# Fitting an antibody to the strands of a PKD domain

A surface built from β-strands poses a mixed chemical problem: a binder must cover scattered hydrophobic side chains while satisfying the polar groups between them. Here an antibody Fv faced such a site on a PKD domain-containing protein from an uncultured Methanospirillum species. All structures and binding outcomes were computed predictions, with none measured in an assay.

Target sequence: MIITGIIPSPTPTPVPGEITAAFSADRRSGSAPIQVSFVDQSTGNPTSWVWNLGDGNTSTTRNVTHLYTTQGTYSVGLIVQNSASSGSIEKNGYITVT

Starting antibody: VH: EVKLVESGGGLVAPGGSLKLSCAASGFTFNNQGMSWVRQTPEKRLEWVAYIKGDGSEKYYPDTVKGRFTISRDNAKNTLYLQMSSLKSEDTAIYYCIREILFGYYWGQGTTLTVSS VL: DVLMTQTPLSLPVSLGDQASISCRSSQTFPENRAYTKLEWYLQKPGQSPKLLIYRVSFRASGVPDRFSGSGSGTDFTLKISRVEAEDLGVYYCFQDQEFPWTFGGGTKLEIK

Folding the sequences together gives this model.
Amino acid sequence: MIITGIIPSPTPTPVPGEITAAFSADRRSGSAPIQVSFVDQSTGNPTSWVWNLGDGNTSTTRNVTHLYTTQGTYSVGLIVQNSASSGSIEKNGYITVT
Amino acid sequence: EVKLVESGGGLVAPGGSLKLSCAASGFTFNNQGMSWVRQTPEKRLEWVAYIKGDGSEKYYPDTVKGRFTISRDNAKNTLYLQMSSLKSEDTAIYYCIREILFGYYWGQGTTLTVSS
Amino acid sequence: DVLMTQTPLSLPVSLGDQASISCRSSQTFPENRAYTKLEWYLQKPGQSPKLLIYRVSFRASGVPDRFSGSGSGTDFTLKISRVEAEDLGVYYCFQDQEFPWTFGGGTKLEIK
């Protein structure tokens, strides 16, 4: 689901505006194995998502729950789009698995 | 600071063999895909090998398949390229390449010359 | 194999000029650029290549906004709105969409 701010359909589609990519995680560190839930916080009404989870795994779901099994630090990236624009964000060293 | 330091280049006769090394530091090596890319004297860039972070998958273009072998030692943070049956067209600067979230980070390169 | 054709091969400019470099692929890439693995690299004299643009149009960290990428399908363009001295070097487009991964032939940006 969402987007900060909640307007359910069938309201008129907002003019596709500038996308600003954003996300958060329920935790950023822990002992292996660690499960992390990533939540899309992008604005601009994205309709597609591409995650890079930093360990060779990717996802196209809006929100992602991922298991990190190997010690290390992981950067996490997100690309989002709508019909008119796109945005990306990279958080380097975002997850630490001990 | 991320560092990729290639070594092992030199002069080799045609038909010879050589092993390149790349020492990696400043990042978690075992979870990042690695590649070798070469730059010919004519400044053309050619991708020549890829290995997944855990070593489970390797890929080569047909021009080097069967002659080059990429490998990694994750305990030593080192990437390798074993080259055999070398030809004059293999003369190039060989770069160690780290896969990042979106794109690639390049080392400094090591030069291989294949000449009689 | 996906052939990447860059034009021009040499691009002489004056500082402050706009510059435009074309990269054309022999195969069609996805329309959704989030899935289009098309990148631009700059190799300055004596240095290794460095990432400028990924996924057609996203600037890598630290890359000034005078660099922009665009395109879809088979046609891709890198533009520099106002060329500065540190922009000189050889530009390469690169695809890692389809194996084997391939580079364009390069475009040398130089002062006339």
């Amino acid at each position: 689901m969402i987007i900060t701010g909640i307007i359910p359909s069938p309201t008129p589609t907002p003019v596709p505006g500038e996308i600003t990519a954003a996300f958060s995680a329920d935790r950023r560190s822990g002992s292996a194995p660690i499960q992390v839930s990533f939540v899309d916080q992008s604005t601009g009404n994205p309709t597609s998502w591409v995650w890079n989870l930093g360990d060779g795994n990717t996802s196209t779901t809006r929100n992602v729950t991922h298991l990190y099994t190997t010690q290390g630090t992981y950067s996490v990236g997100l690309i989002v789009q709508n019909s008119a624009s796109s945005g990306s964000i990279e958080k380097n060293g975002y997850i630490t698995v001990t | 600071e991320v560092k990729l330091v290639e070594s092992g280049g030199g002069l080799v006769a045609p038909g010879g063999s050589l092993k390149l090394s790349c020492a990696a530091s400043g990042f978690t090596f075992n979870n990042q895909g690695m590649s070798w890319v070469r730059q010919t004297p004519e400044k053309r860039l050619e991708w020549v090998a890829y290995i997944k972070g855990d070593g489970s998958e390797k890929y080569y273009p047909d021009t080097v398949k069967g002659r080059f072998t990429i490998s990694r030692d994750n305990a030593k943070n080192t990437l390798y390229l074993q080259m055999s049956s070398l030809k004059s067209e293999d003369t190039a600067i060989y770069y160690c390449i780290r896969e990042i979230l979106f794109g690639y980070y390049w080392g400094q390169g090591t030069t291989l010359t294949v000449s009689s | 194999d996906v052939l990447m054709t860059q034009t021009p091969l040499s691009l002489p400019v004056s500082l402050g000029d706009q510059a435009s470099i074309s990269c054309r692929s022999s195969q069609t890439f996805p329309e959704n650029r989030a899935y289009t693995k098309l990148e631009w690299y700059l190799q300055k004299p004596g240095q290794s290549p460095k990432l400028l643009i990924y996924r057609v149009s996203f600037r890598a960290s630290g890359v000034p906004d005078r660099f922009s990428g665009s395109g879809s399908g088979t046609d891709f363009t890198l533009k520099i709105s106002r060329v500065e001295a540190e922009d000189l070097g050889v530009y390469y487009c690169f695809q890692d969409q389809e194996f084997p991964w391939t580079f364009g032939g390069g475009t040398k940006l130089e002062i006339k």

Numbering is sequential along each chain. Each trial modified the reference, meaning the best design so far, and only improvements were carried forward.

## 1. Light-chain F99→Y

Light-chain F99, in CDR-L3, had no lasting contact with the target. The F99→Y mutant looked like an improvement in predicted binding and became the reference. Tyrosine made no lasting contact either, so the contacts did not explain the gain.

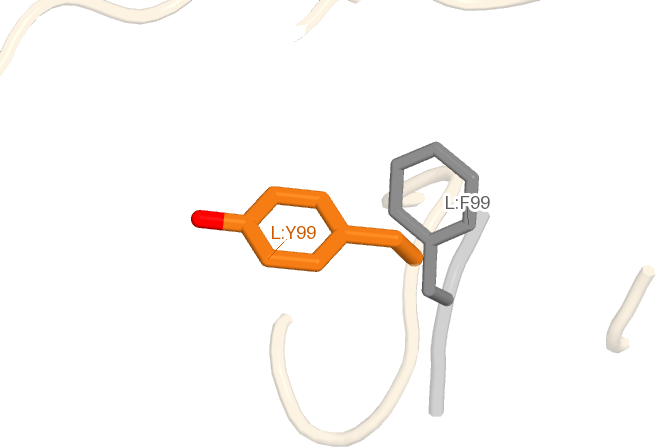
Light-chain F99→Y is shown with the old side chain gray and the new one orange; target residues, otherwise blue, are too distant to appear. Each close-up shows one of several predicted models, with close polar atoms joined by dashes; the discussion ignores those that don't recur across predictions.

## 2. Heavy-chain F29→D / light-chain Y35→Q

Heavy-chain F29, in CDR-H1, had no steady partner, while light-chain Y35, in CDR-L1, rested against target V50 and T60. Predicted binding was enhanced, and both substitutions entered the reference.

The aspartate met target Y74 and S75, hydrogen-bonding to the serine, whereas the glutamine only grazed V50 and T60. Hydrogen bonding to target T73 shifted from heavy-chain T28 and N31 to N30. A better-seated CDR-H1 may have helped, although neither substitution was tested alone.

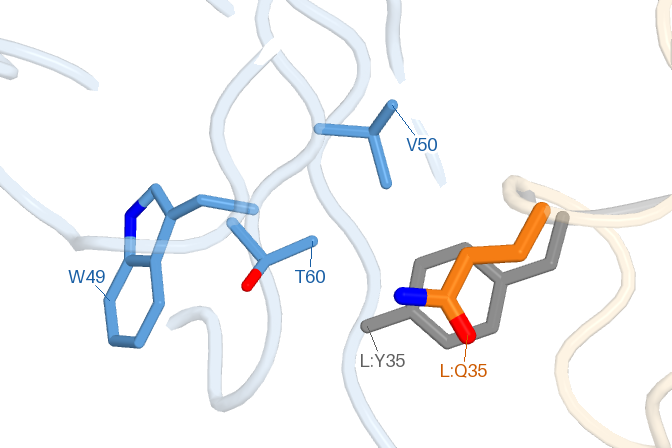
Light-chain Y35→Q is shown with target W49, V50 and T60.

## 3. Heavy-chain D29→S

Heavy-chain D29 touched target Y74 and hydrogen-bonded to S75. With serine in its place, the predicted result was a loss of binding. Serine reached only Y74, and heavy-chain Q32 lost its bond to the backbone of target G54. The shorter side chain probably anchored the loop less well.

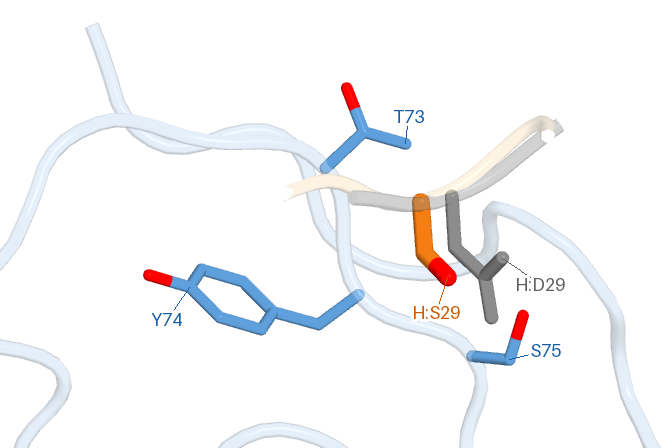
Heavy-chain D29→S is shown with target T73, Y74 and S75.

## 4. Light-chain R55→M/F58→H

In CDR-L2, R55 brushed target V50 and I79, and F58 lay against target I79 and S86. With both replaced, the antibody was modelled as a looser partner. Methionine remained peripheral, while histidine touched target I79 and Q81 and hydrogen-bonded to S86. A more polar ring may have suited I79 poorly, but either substitution could have been responsible.

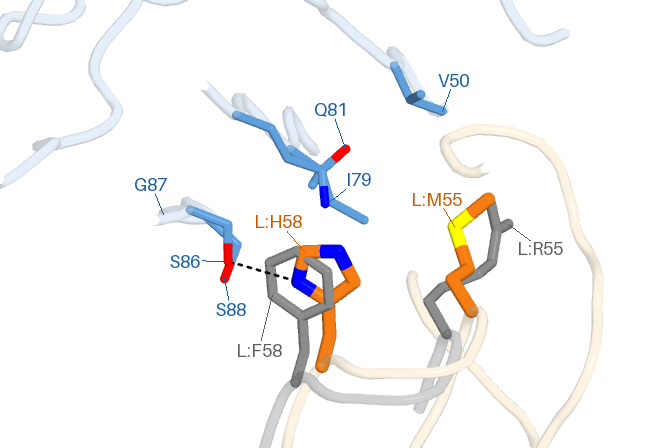
Light-chain R55→M/F58→H is shown with target V50, I79, Q81 and S86.

## 5. Light-chain Y54→F/F58→V

Light-chain Y54, a framework residue, hydrogen-bonded to target S88, while F58 covered target I79 and S86. Replacing both was a non-event for predicted binding. Phenylalanine settled against target I79 and S88, and valine scarcely reached the surface. New contacts from light-chain R33 and heavy-chain F102 may have offset the losses.

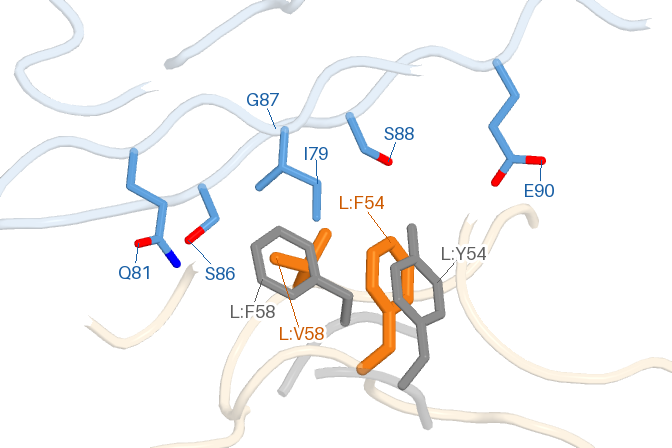
Light-chain Y54→F/F58→V is shown with target I79, S86, G87 and S88.

## 6. Heavy-chain N31→K / light-chain R55→W

Heavy-chain N31 hydrogen-bonded to target Y74 and the Q71 backbone; light-chain R55 skimmed target V50 and I79. The double mutant looked like a large step backward in predicted binding.

Lysine still touched target Y74 but made neither hydrogen bond. Tryptophan leaned on target V50, and light-chain A34 lost contact with target I79. Lost polar anchoring, crowding by the indole, or both could have accounted for the decline.

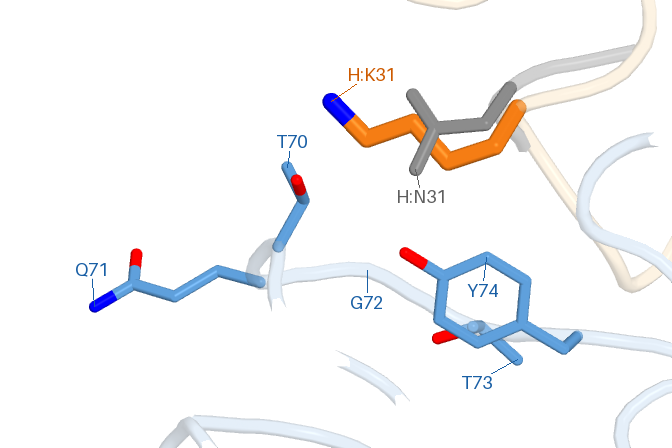
Heavy-chain N31→K is shown with target Q71, G72, T73 and Y74.

## 7. Heavy-chain F102→R

In CDR-H3, F102 sat against target N52, G77, I79 and E90. Predicted binding was greatly diminished by arginine. It traded all that packing for a hydrogen bond to target S88, and heavy-chain L101 lost its backbone bond to target N52. Glycine leaves room on a sheet, and the space above target G77 probably suited a nonpolar ring better than a flexible, charged chain.

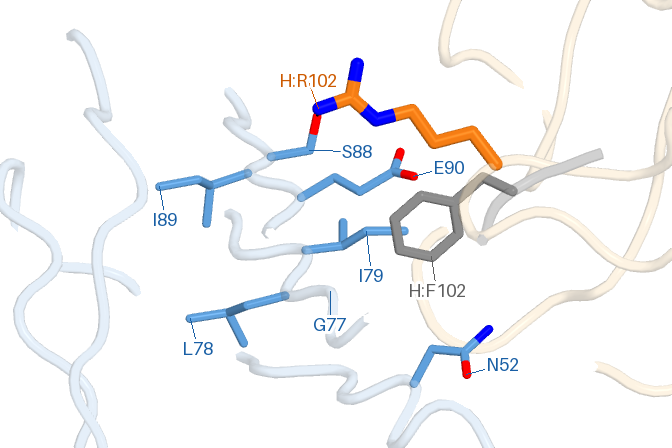
Heavy-chain F102→R is shown with target N52, G77, I79, S88 and E90.

## 8. Light-chain N32→L/A34→I

In CDR-L1, N32 grazed target S48 and Q81, while A34 touched target V50 and I79. When the binder took on both substitutions, predicted binding improved, and this design became the reference.

Leucine rested on target Q81. Isoleucine spread across target S48, W49, V50, I79, V80 and Q81, with its backbone hydrogen-bonded to Q81. Light-chain R33 also gained a bond to target S86. Filling the space left by alanine plausibly helped, though the gain belonged to the pair.

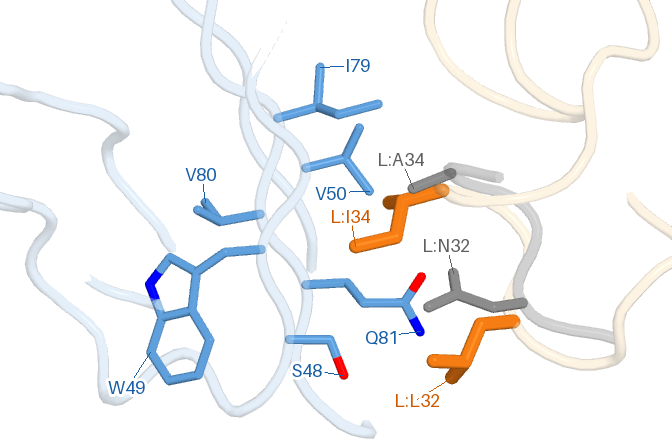
Light-chain N32→L/A34→I is shown with target S48, V50, I79 and Q81.

## 9. Light-chain I34→L

Light-chain I34 bridged the target strands carrying V50 and I79. With leucine there, the antibody was predicted to be a looser partner. Contacts with target W49 and V80 disappeared, as did the backbone bond to Q81. Because these side chains are isomers, the loss pointed to shape: branching nearer the backbone apparently fitted better.

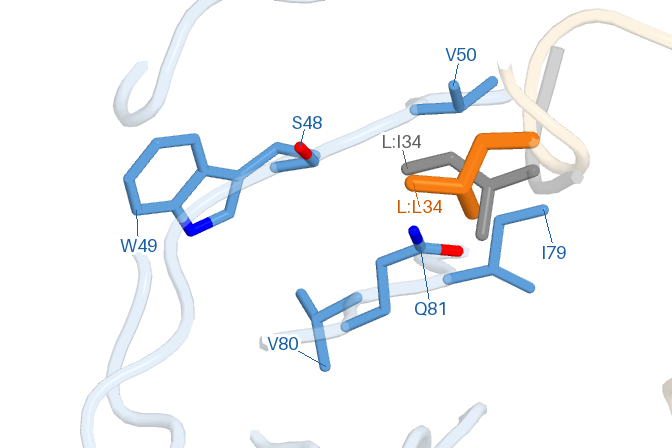
Light-chain I34→L is shown with target W49, V50, I79, V80 and Q81.

## 10. Heavy-chain N30→R/L101→I

Heavy-chain N30 hydrogen-bonded to the target T73 backbone. Heavy-chain L101 lay among target N52, S75, V76, G77 and E90, bonding to N52 through its own backbone. The pair of substitutions was a loss for computed binding.

Arginine moved to target G72 and the Q71 backbone, and isoleucine no longer reached target G77. Either the broken backbone pairing or the reduced packing could have mattered.

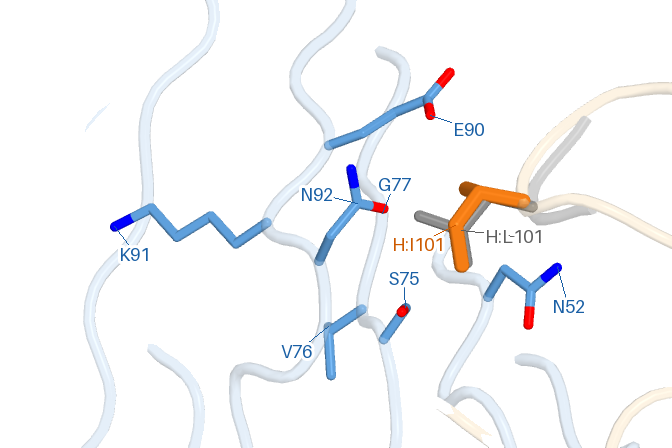
Heavy-chain L101→I is shown with target N52, S75, V76, G77 and E90.

## 11. Heavy-chain L101→Y

Heavy-chain L101 occupied the patch between target N52 and E90. The tyrosine mutant looked like a step backward in the predictions. Its ring extended to target K91, and it hydrogen-bonded to the N92 backbone, but it stopped packing against N52. Heavy-chain F102 also lost target E90, suggesting that the extra reach disturbed the neighbouring fit.

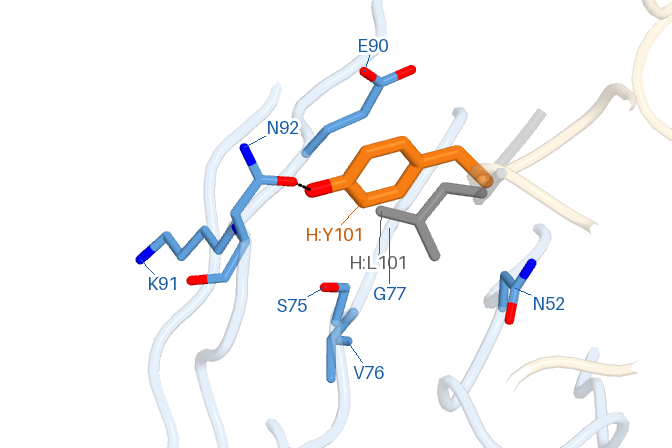
Heavy-chain L101→Y is shown with target N52, E90, K91 and N92.

## 12. Heavy-chain D29→L/L101→Y

Heavy-chain D29 engaged target Y74 and S75, while L101 spanned target N52, S75, V76, G77 and E90. Predicted binding was sharply diminished by the pair.

Tyrosine behaved as before, but the new leucine found no stable contact, and heavy-chain N30 lost its backbone pairing with target T73. The drop exceeded that for tyrosine alone, suggesting that removing the aspartate carried its own cost.

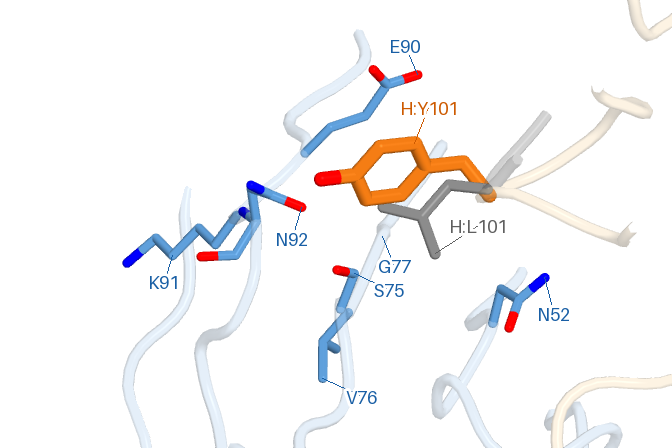
Heavy-chain L101→Y is shown with target S75, V76, G77 and E90.

## 13. Heavy-chain N30→D / light-chain L32→N

Heavy-chain N30 paired with the target T73 backbone, and light-chain L32 touched target Q81. With both substitutions, the result was no appreciable change in predicted binding.

Aspartate, similar in shape to asparagine, preserved the bonds to target T73. The restored light-chain asparagine hydrogen-bonded to target S48 and Q81, perhaps compensating for the bond that light-chain I34 lost to Q81.

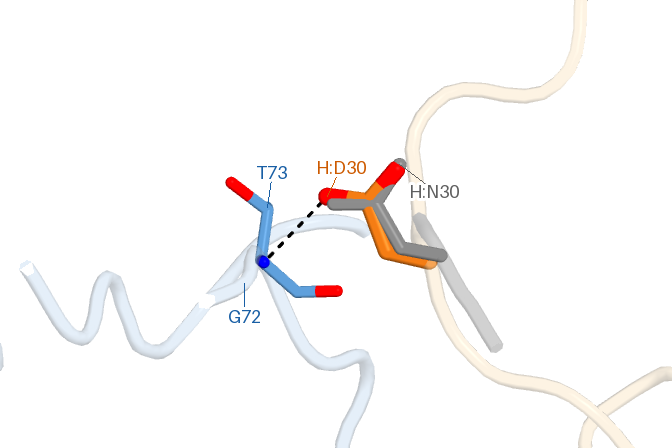
Heavy-chain N30→D is shown with target G72 and T73.

## 14. Heavy-chain F102→D / light-chain Y54→F

Heavy-chain F102 covered target N52, G77, I79 and E90, and light-chain Y54 bonded to target S88. So modified, the antibody was modelled as a far looser partner.

Aspartate only brushed target I79, while the new phenylalanine lay against I79 without the S88 bond. Lost ring packing and a negative charge near target E90 were plausible causes, although the two substitutions were not separated.

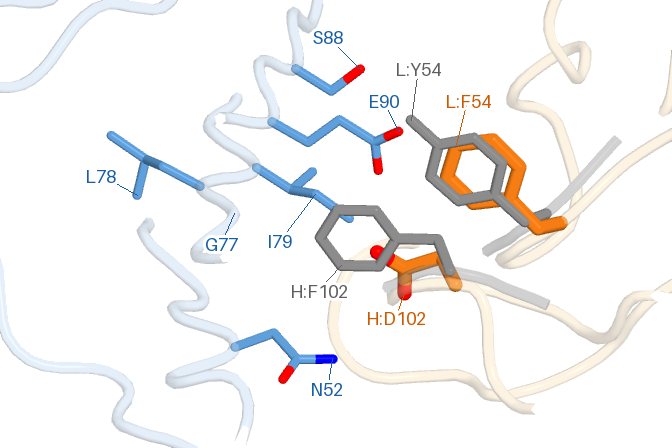
Heavy-chain F102→D / light-chain Y54→F is shown with target G77, I79, S88 and E90.

## 15. Light-chain R33→D

Light-chain R33 hydrogen-bonded to target S86. Reversing its charge was essentially neutral for predicted binding. Aspartate gave up that bond and made one to target Q81 through its own backbone, suggesting that positive charge was dispensable here.

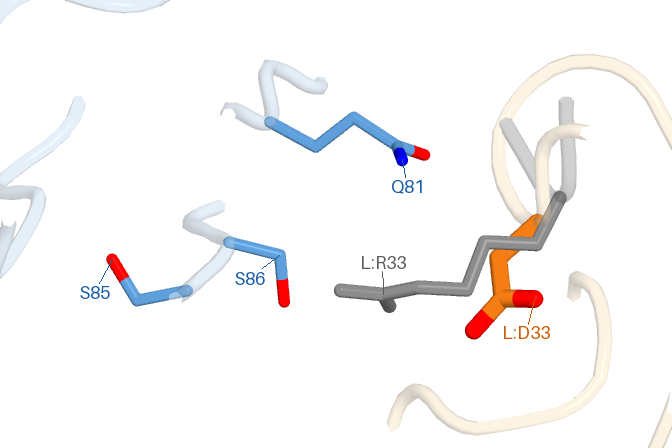
Light-chain R33→D is shown with target Q81, S85 and S86.

## 16. Light-chain L32→G/I34→Y

Light-chain L32 touched target Q81, and I34 covered target S48 to V50 and I79 to Q81. The double mutant looked like a major setback in predicted binding.

Glycine made no persistent contact, and tyrosine retained only target S48 and Q81. The ring was probably too bulky for the isoleucine site, and glycine may also have loosened the loop.

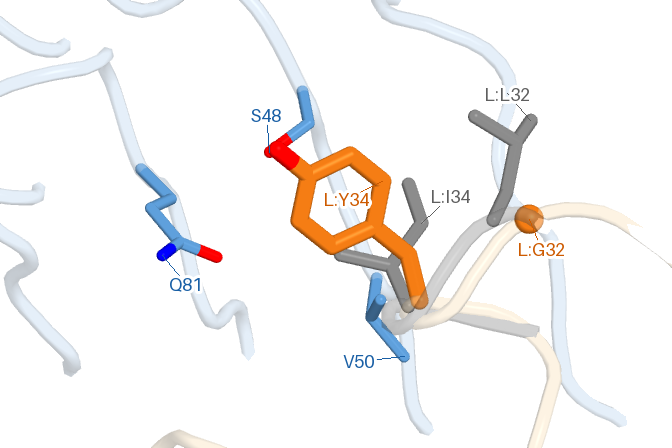
Light-chain L32→G/I34→Y is shown with target S48, V50 and Q81, with the old binder superimposed on the new pose.

## 17. Heavy-chain N30→H / light-chain F58→Y

Heavy-chain N30 bonded to target T73, while light-chain F58 lay across target I79, S86, G87 and S88. Predicted binding was largely unaffected by the pair.

Histidine kept the backbone pairing and touched target T70 and Y74, while tyrosine added a bond to the target V80 backbone. These gains may have balanced the loss of heavy-chain D29's contacts with target Y74 and S75.

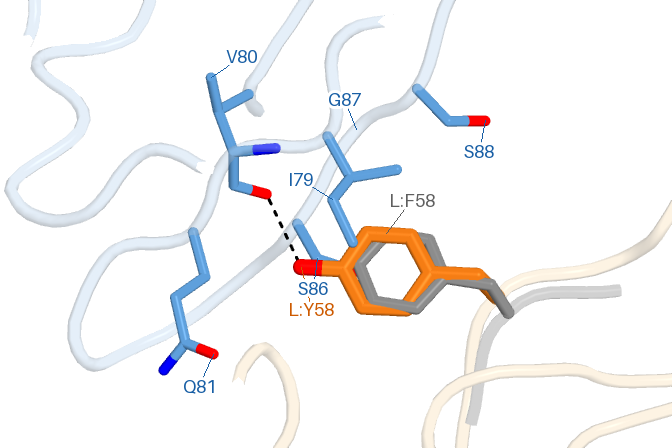
Light-chain F58→Y is shown with target I79, V80, S86 and G87.

## The resulting design

The best design was the reference established in trial 8, carrying heavy-chain F29→D and light-chain N32→L/A34→I/Y35→Q/F99→Y. It was predicted to bind far better than the starting antibody, with a confidently modelled interface.

Final antibody: VH: EVKLVESGGGLVAPGGSLKLSCAASGFTDNNQGMSWVRQTPEKRLEWVAYIKGDGSEKYYPDTVKGRFTISRDNAKNTLYLQMSSLKSEDTAIYYCIREILFGYYWGQGTTLTVSS VL: DVLMTQTPLSLPVSLGDQASISCRSSQTFPELRIQTKLEWYLQKPGQSPKLLIYRVSFRASGVPDRFSGSGSGTDFTLKISRVEAEDLGVYYCFQDQEYPWTFGGGTKLEIK

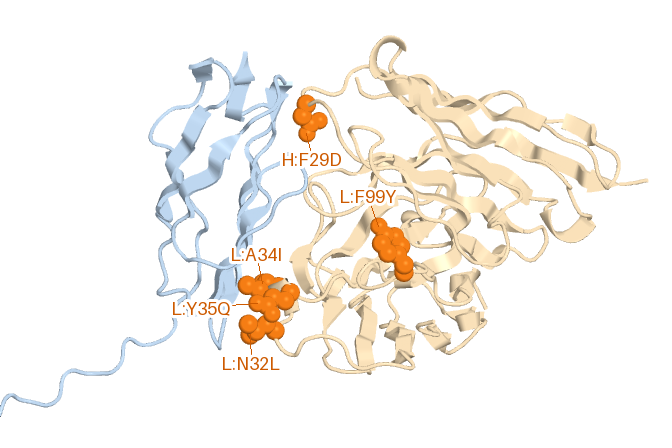
The final complex is shown with the target pale blue, the binder pale orange and the substituted side chains as orange spheres.

## What this target wants from a binder

The predictions favored closely fitted hydrophobic side chains across the strands: heavy-chain L101 and F102 around target G77, and light-chain I34 over target V50 and I79. At the polar margin, they favored heavy-chain D29 beside target S75, and backbone pairing between heavy-chain position 30 and target T73, which asparagine, aspartate and histidine all maintained. Light-chain position 33 tolerated charge reversal, and positions 32, 54 and 58 accepted some changes in pairs.

The predictions argued against either charge at heavy-chain 102, tyrosine at heavy-chain 101, serine or leucine at heavy-chain 29, and leucine at light-chain 34. Tyrosine at light-chain 34, isoleucine at heavy-chain 101, long basic residues at heavy-chain 30 or 31, and hydrophobic replacements for light-chain R55 were also suspect, though tested only in pairs. An added hydrogen bond did not reliably repay the loss of well-fitted packing.